Side-chain replacements in a minibinder against a MarR family regulator

The site on this MarR family transcriptional regulator from Myxococcota poses a problem of mixed chemistry. Aromatic and aliphatic side chains lie among arginines and lysines, on both helices and loops, so a binder has to cover nonpolar surface while accommodating positive charge. The binder examined here is an 86-residue miniprotein. All structures and changes in binding come from computation, and none is an experimental observation.

Target sequence: MPSKKPTSTTYADRGDVPMARLCAMAYRSLVDELHERLEARGYRGLKRSYGFVLLPARERTKTVSDVASEIGFTKQAASKLVESMRAAGYVELVANPADARSKLLRLTAAGERLLAQVEDIYRELEAEWAEVLGKRRLDALRGDLERILRARNEGALPGIRPGW

Starting binder sequence: GKSIENVDMEKIKKAKSIKEISDYLAEKLDKKQIPEFIKEKFGVTYSDEEKEEYTSPDYDPRDVFQMFYLLDEDGKLQDALDDLKL

The two are predicted to dock like this:
Amino acid sequence: MPSKKPTSTTYADRGDVPMARLCAMAYRSLVDELHERLEARGYRGLKRSYGFVLLPARERTKTVSDVASEIGFTKQAASKLVESMRAAGYVELVANPADARSKLLRLTAAGERLLAQVEDIYRELEAEWAEVLGKRRLDALRGDLERILRARNEGALPGIRPGW
Amino acid sequence: GKSIENVDMEKIKKAKSIKEISDYLAEKLDKKQIPEFIKEKFGVTYSDEEKEEYTSPDYDPRDVFQMFYLLDEDGKLQDALDDLKL
């Protein structure tokens, strides 16, 4: 499916686009293109909200309540998101050895493959940016962004949340 | 009564999470007004089936905005919410 139809942007004019808006435009472009290429690879019906769960679930098993707290949703909404992802085959709920009443969220093999596709597509998109900028400039841009982010976060990169 | 006109968009802009938006809208609007608020303020529409399901008695009013947010496949609602902050 083609990416979202561009609306008339008030920032496309010649002038100083604020850095925050420019970064938002770049991020939105990358994410739109990611989803477009995922659809072309057969991943249909993906919700944008799936990304809020996939990466954290790879690192460590979490309860649905943990997910809700981390992403800023109610427990009911987080439950519906997790169930949608389970029904799509990307996550599973497994027994919690520390508490028999709760279950832990874990990626399935299909969920791991989806994340691998995401990483591959971002590598493709960054290679395309390198066609425009050159690899040295792209690497410098990445380093400069990390340097700024760490300087504003006591040396660490900030966590990723829904754009809130 | 409750009206879309009474929603303070600064509260939406300053919210720290989707849950905060959902709680605030449930305070200011009836469930069936929430998808109309999204249409009016953010230009996103939903099918009659989606509106009927997520505004039914099965859903706590404080969850309704989040349920519509979770339907977002093309990023239009997220983009509109982000644009409030830019």

In the starting model, the binder's helix 5 lies against target F73, T74, A77, K80 and L81, helices 2 and 6 meet target W164, and aspartates in helix 6 pair with target R28. Each candidate carries one replacement in the binder and is compared with the baseline, the highest-ranking design up to that point.

L71F, in helix 5, is favored by the calculation. The leucine only grazes target K47, whereas the phenylalanine rests against target K47, K80, L81 and S84. The larger ring probably fills space against the leucine and the hydrocarbon stems of the lysines. Nearby, binder L70 gains a backbone hydrogen bond to target S49, and binder D72 loses one to target R48. This candidate becomes the baseline.

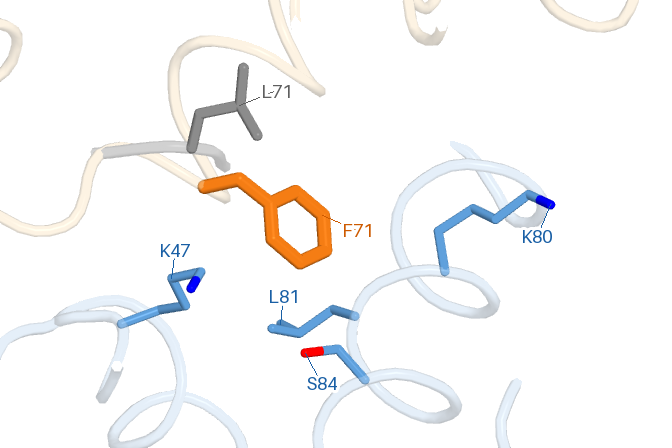
L71F beside target K47, K80, L81 and S84, with the old side chain in gray, the new one in orange and target residues in blue. Only one of the repeated predictions is pictured each time, with dashes for its possible hydrogen bonds; only those that persist from model to model count as bonds in the text.

M67L, also in helix 5, is predicted to boost binding. Both side chains touch target A77 and K80, so leucine may simply offer a less flexible fit to the same surface. Binder E53 also gains a salt bridge to target K80, while binder Y59 leaves that lysine and binder E73 loses its bridge to target K47. L67 is carried forward with F71.

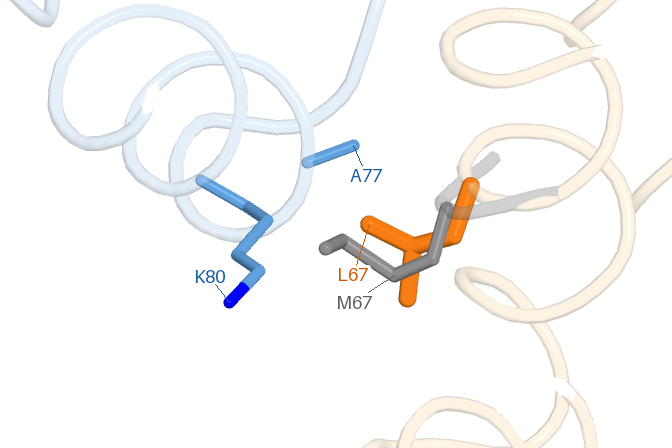
M67L with target A77 and K80.

L67K ranks far lower, and the binder can no longer be placed with confidence. The leucine had covered target A77 and K80. Lysine would plausibly bring charge onto this nonpolar patch and repel target K80. The baseline keeps L67.

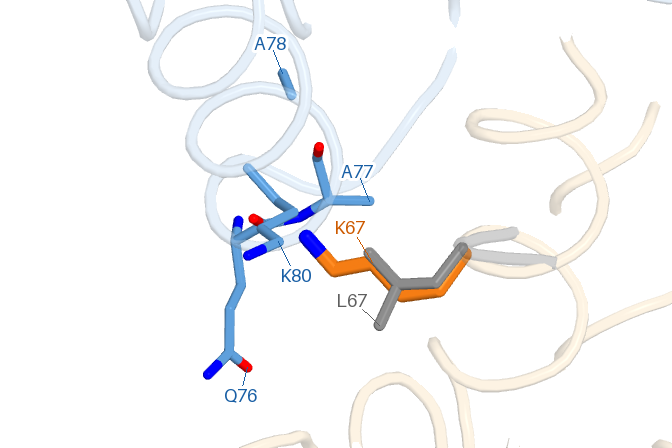
L67K overlaid on the baseline pose, with target Q76, A77, A78 and K80.

With D83H, in helix 6, predicted binding is essentially unchanged. The aspartate forms a salt bridge with target R28, and the histidine finds no lasting partner. That bridge appears dispensable, perhaps because binder D79 and D82 also pair with the arginine. The replacement is not adopted.

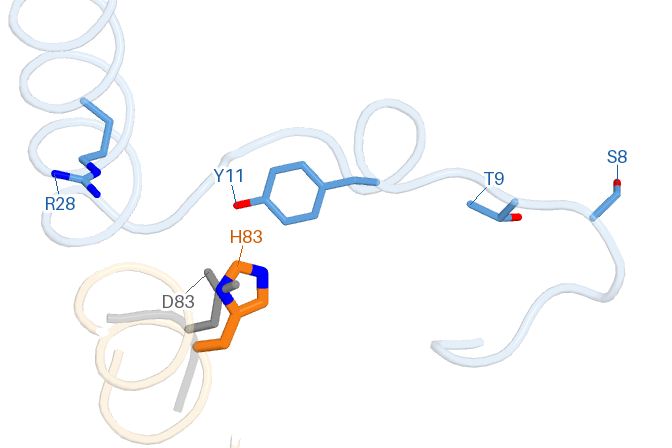
D83H near target S8, T9, Y11 and R28.

F71A is disfavored by the calculation. Alanine retains only a faint contact with target K47 and gives up target K80, L81 and S84, which supports the idea that this position needs bulk to reach its partners. F71 stays.

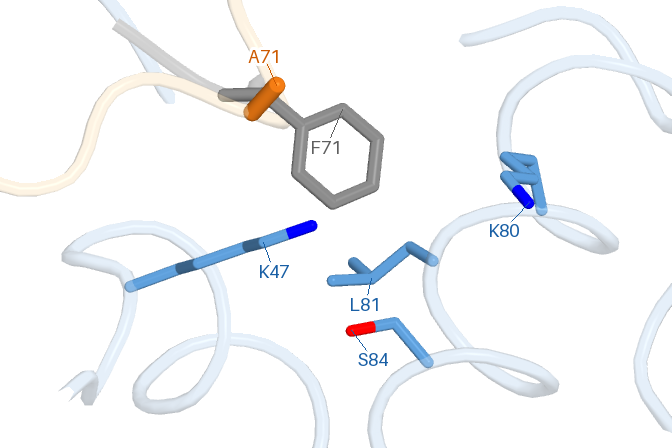
F71A with target K47, K80, L81 and S84.

Predicted binding is greatly reduced by L70E, for which no reliable complex emerges. The leucine, in helix 5, sits against target S49, F73, A77 and L81. A carboxylate in this largely nonpolar pocket would likely lose its water without finding a countercharge. L70 is retained.

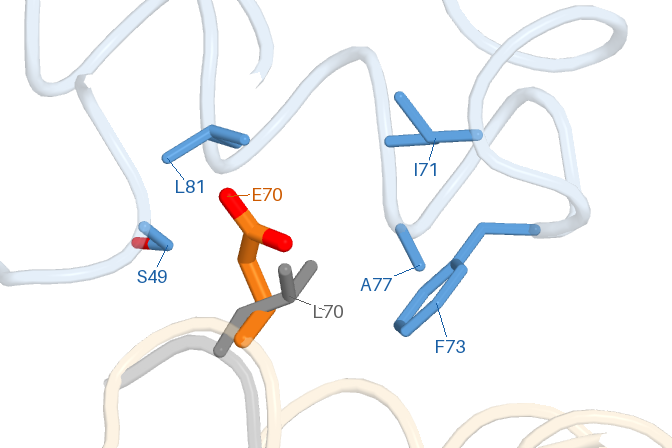
L70E overlaid on the baseline pose, with target S49, I71, F73, A77 and L81.

L86F, at the binder's C terminus, ranks about level with the baseline. The backbone hydrogen bond to target R21 persists, and the ring adds contacts with target A20, R21, A24 and W164. These bring no evident gain, possibly because a chain end is too mobile to benefit, and the replacement is set aside.

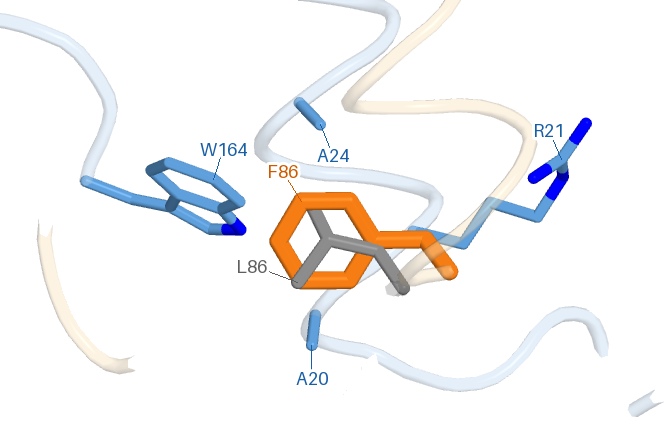
L86F among target A20, R21, A24 and W164.

Q66M, in helix 5, is predicted to diminish binding sharply. Glutamine touches target F73 and A77 and hydrogen-bonds to the backbone of target T74. Methionine lies against F73 and T74 but loses both the A77 contact and the hydrogen bond. The amide probably satisfies a backbone polar group that a thioether can only cover, and Q66 is kept.

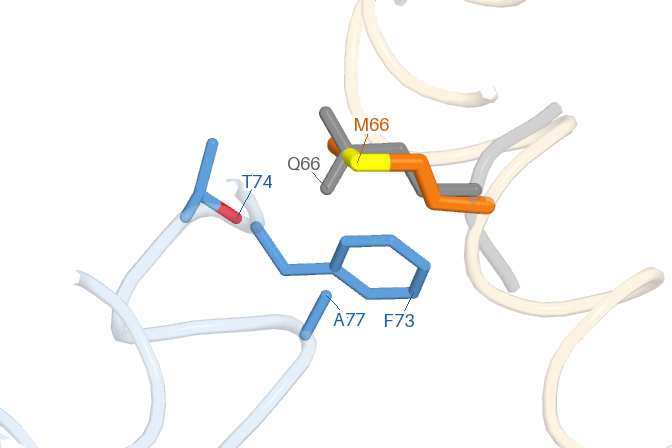
Q66M with target F73, T74 and A77.

L84V ranks lower, although neither residue makes persistent contact with the target from this helix 6 position. Binder I21 and L81 both lose touch with target W164, which suggests an indirect effect: the shorter, β-branched valine may alter how the binder's own helices fit together. The baseline stands.

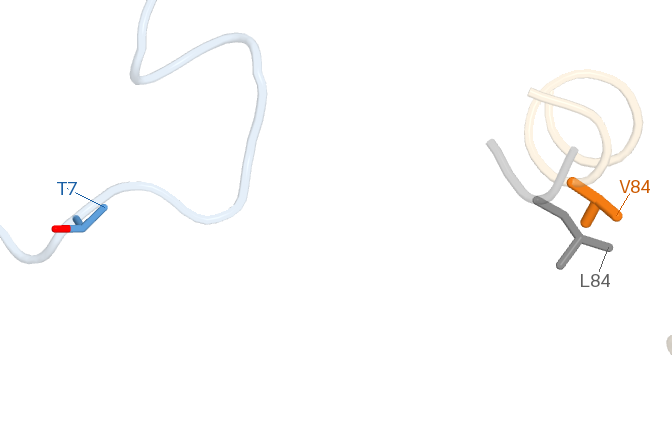
L84V near target T7.

K16R, in the loop before helix 2, leaves predicted binding about the same. Either side chain merely brushes target W164, and the charge is conserved. Several contacts shift elsewhere without apparent net effect, and the lysine remains.

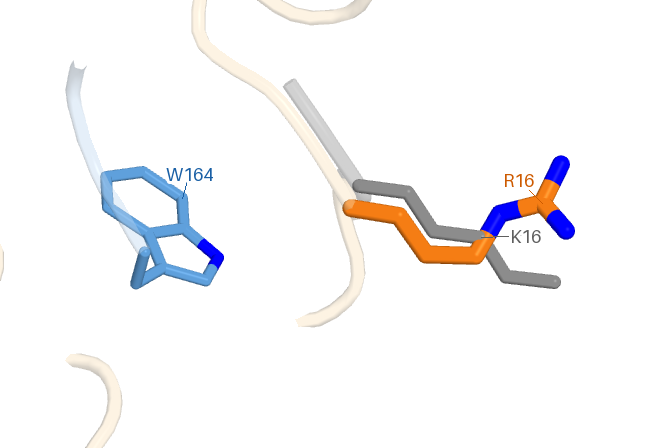
K16R beside target W164.

The calculation strongly disfavors L70V. Valine preserves the backbone hydrogen bond to target S49 and still touches target F73 and L81, but it no longer nestles against S49 or A77, and binder F71 loses target L81. Taken with L70E, this suggests that the pocket needs leucine's length and shape as well as its nonpolar character. Leucine stays in place.

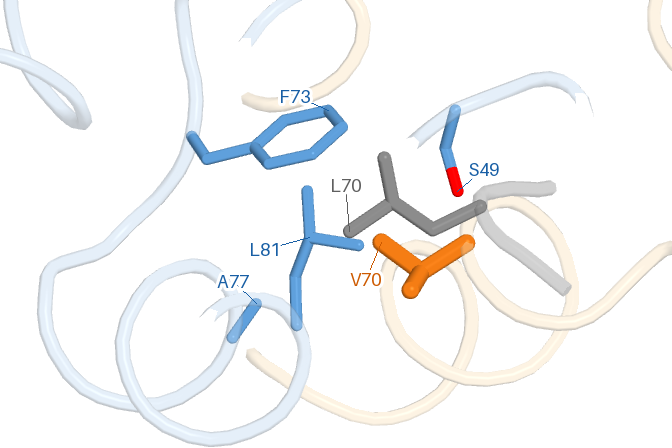
L70V with target S49, F73, A77 and L81.

F71L, which restores the starting residue, is predicted to diminish binding. In this background the leucine reaches target K47, K80 and L81 but misses target S84. The ring's broader coverage is a likely reason that it outranks both leucine and alanine, and it remains in the baseline.

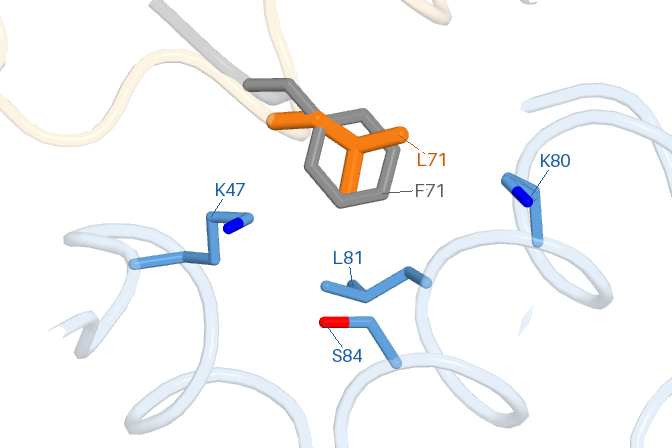
F71L with target K47, K80, L81 and S84.

D79F, in helix 6, ranks far lower and leaves the binder's position uncertain. The aspartate engages target R28 through a salt bridge, a backbone hydrogen bond and close packing. Phenylalanine removes the complementary charge and may also crowd the target helix, two effects that this candidate cannot separate. D79 is kept.

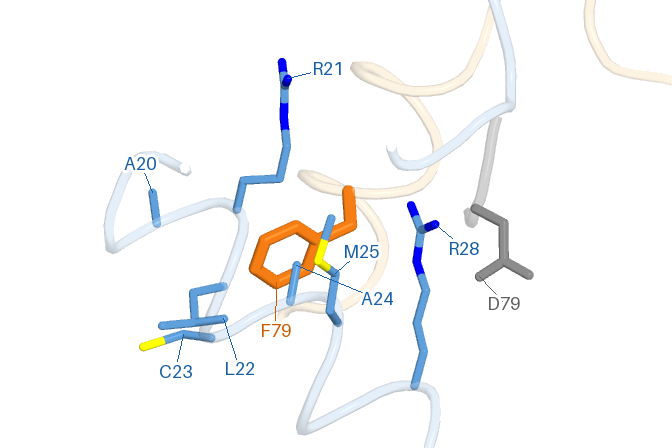
D79F overlaid on the baseline pose, with target A20, R21, A24, M25 and R28 among the residues drawn.

G75I, in the loop between helices 5 and 6, greatly reduces predicted binding. Glycine scarcely meets target R48, and isoleucine presses against it, but binder I18 loses target G163 and binder Y69 loses target P162 and G163. The added bulk may distort the loop or shift the binder, so it is not carried forward.

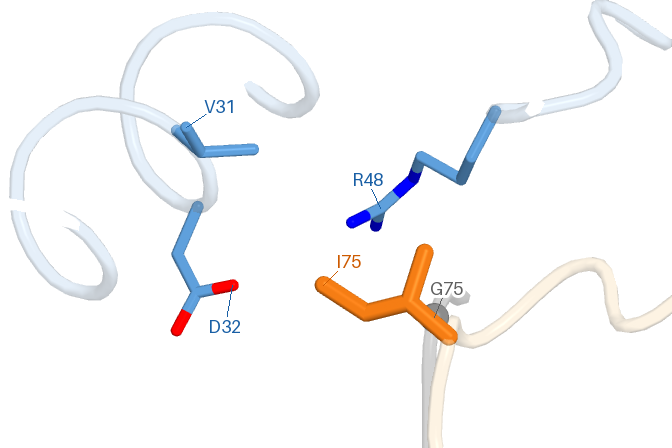
G75I near target V31, D32 and R48.

D83F is strongly disfavored by the calculation, which yields no dependable binding arrangement. Because histidine gives up the same salt bridge to target R28 at no evident cost, the lost charge alone is an unlikely explanation. The larger, more hydrophobic ring may be hard to accommodate here. The aspartate stays.

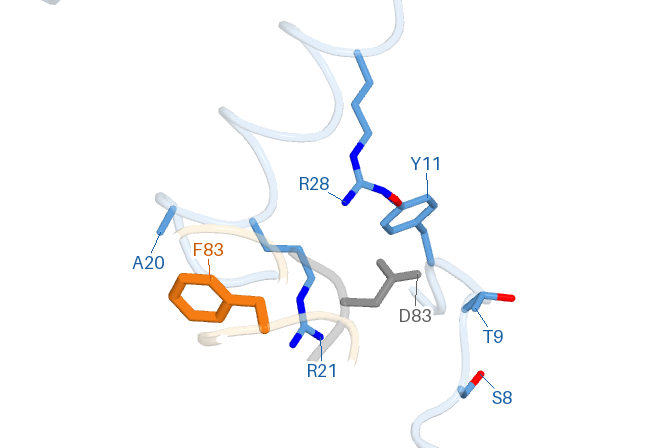
D83F overlaid on the baseline pose, with target S8, T9, Y11, A20, R21 and R28.

G75L also ranks far lower. Like isoleucine, leucine makes closer contact with target R48, while this time binder D74 loses its backbone hydrogen bond to R48 and binder D79 fits less closely against target R28. Both results suggest that the loop depends on glycine's small size or backbone freedom, and G75 is retained.

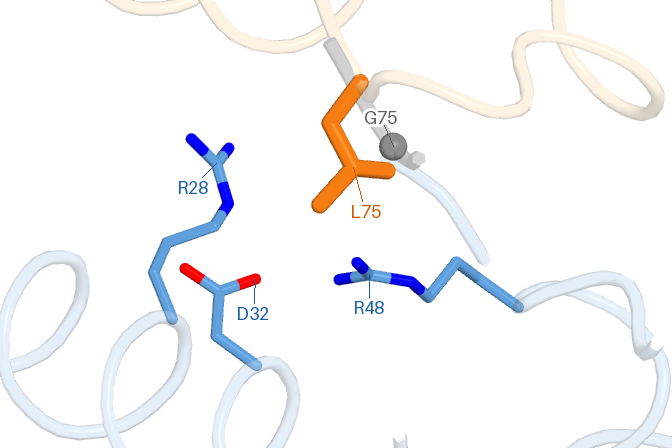
G75L near target R28, D32 and R48.

With L67V, predicted binding is reduced. Valine keeps the contact with target A77 but falls short of target K80. Methionine reaches both, as leucine does, so the preference for leucine probably combines sufficient length, a compact shape and the absence of charge. The baseline is unaltered.

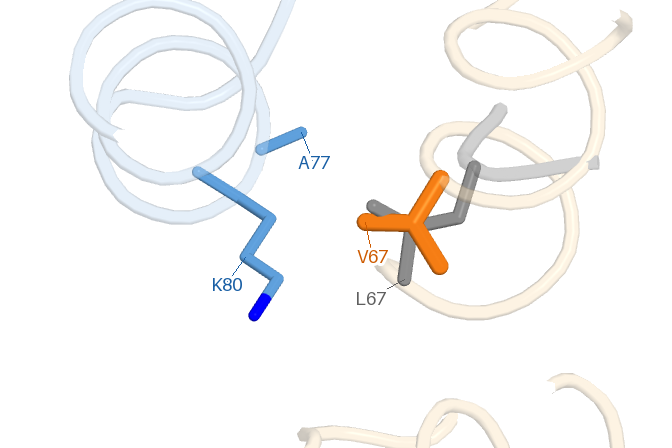
L67V with target A77 and K80.

I18K, in helix 2, is disfavored by the calculation. Isoleucine lies against target F73, G163 and W164. Lysine keeps the aromatic contacts and hydrogen-bonds to the G163 backbone, but binder Y69 loses its own bond to that residue. The exchange may do little to offset placing a charge beside nonpolar rings, and I18 is kept.

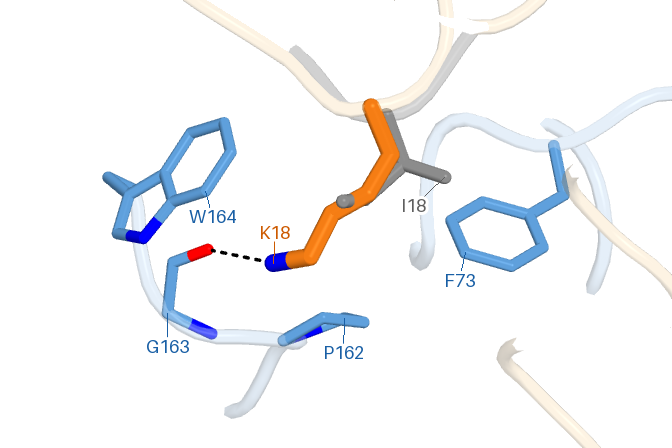
I18K with target F73, P162, G163 and W164.

The best design overall carries L71F and M67L. It ranks far higher than the starting binder, and its interface is modelled with confidence.

Final binder sequence: GKSIENVDMEKIKKAKSIKEISDYLAEKLDKKQIPEFIKEKFGVTYSDEEKEEYTSPDYDPRDVFQLFYLFDEDGKLQDALDDLKL

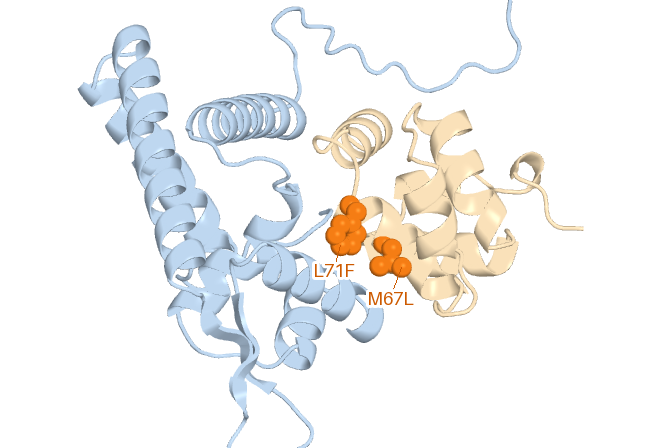
The final complex, with the target in pale blue, the binder in pale orange and the side chains that differ from the start as orange spheres.

For this target, the predictions favor a closely fitted nonpolar face on the binder's helix 5. Leucine at 67 spans target A77 and K80, leucine at 70 fills the space by target F73, A77 and L81, and phenylalanine at 71 covers target K47, K80, L81 and S84. Isoleucine is preferred to lysine at 18, beside target F73 and W164. The favored polar residues are glutamine at 66, which bonds to the target T74 backbone, and aspartate at 79, facing target R28. Glycine at 75 and leucine at 84 appear to support these contacts indirectly.

The predictions argue against charge at binder positions 18, 67 and 70, smaller side chains at 67, 70, 71 and 84, methionine at 66, bulk at 75, and phenylalanine at 79 or 83. Arginine at 16, histidine at 83 and phenylalanine at 86 are tolerated without gain. Added contact by itself does not ensure better predicted binding at this site.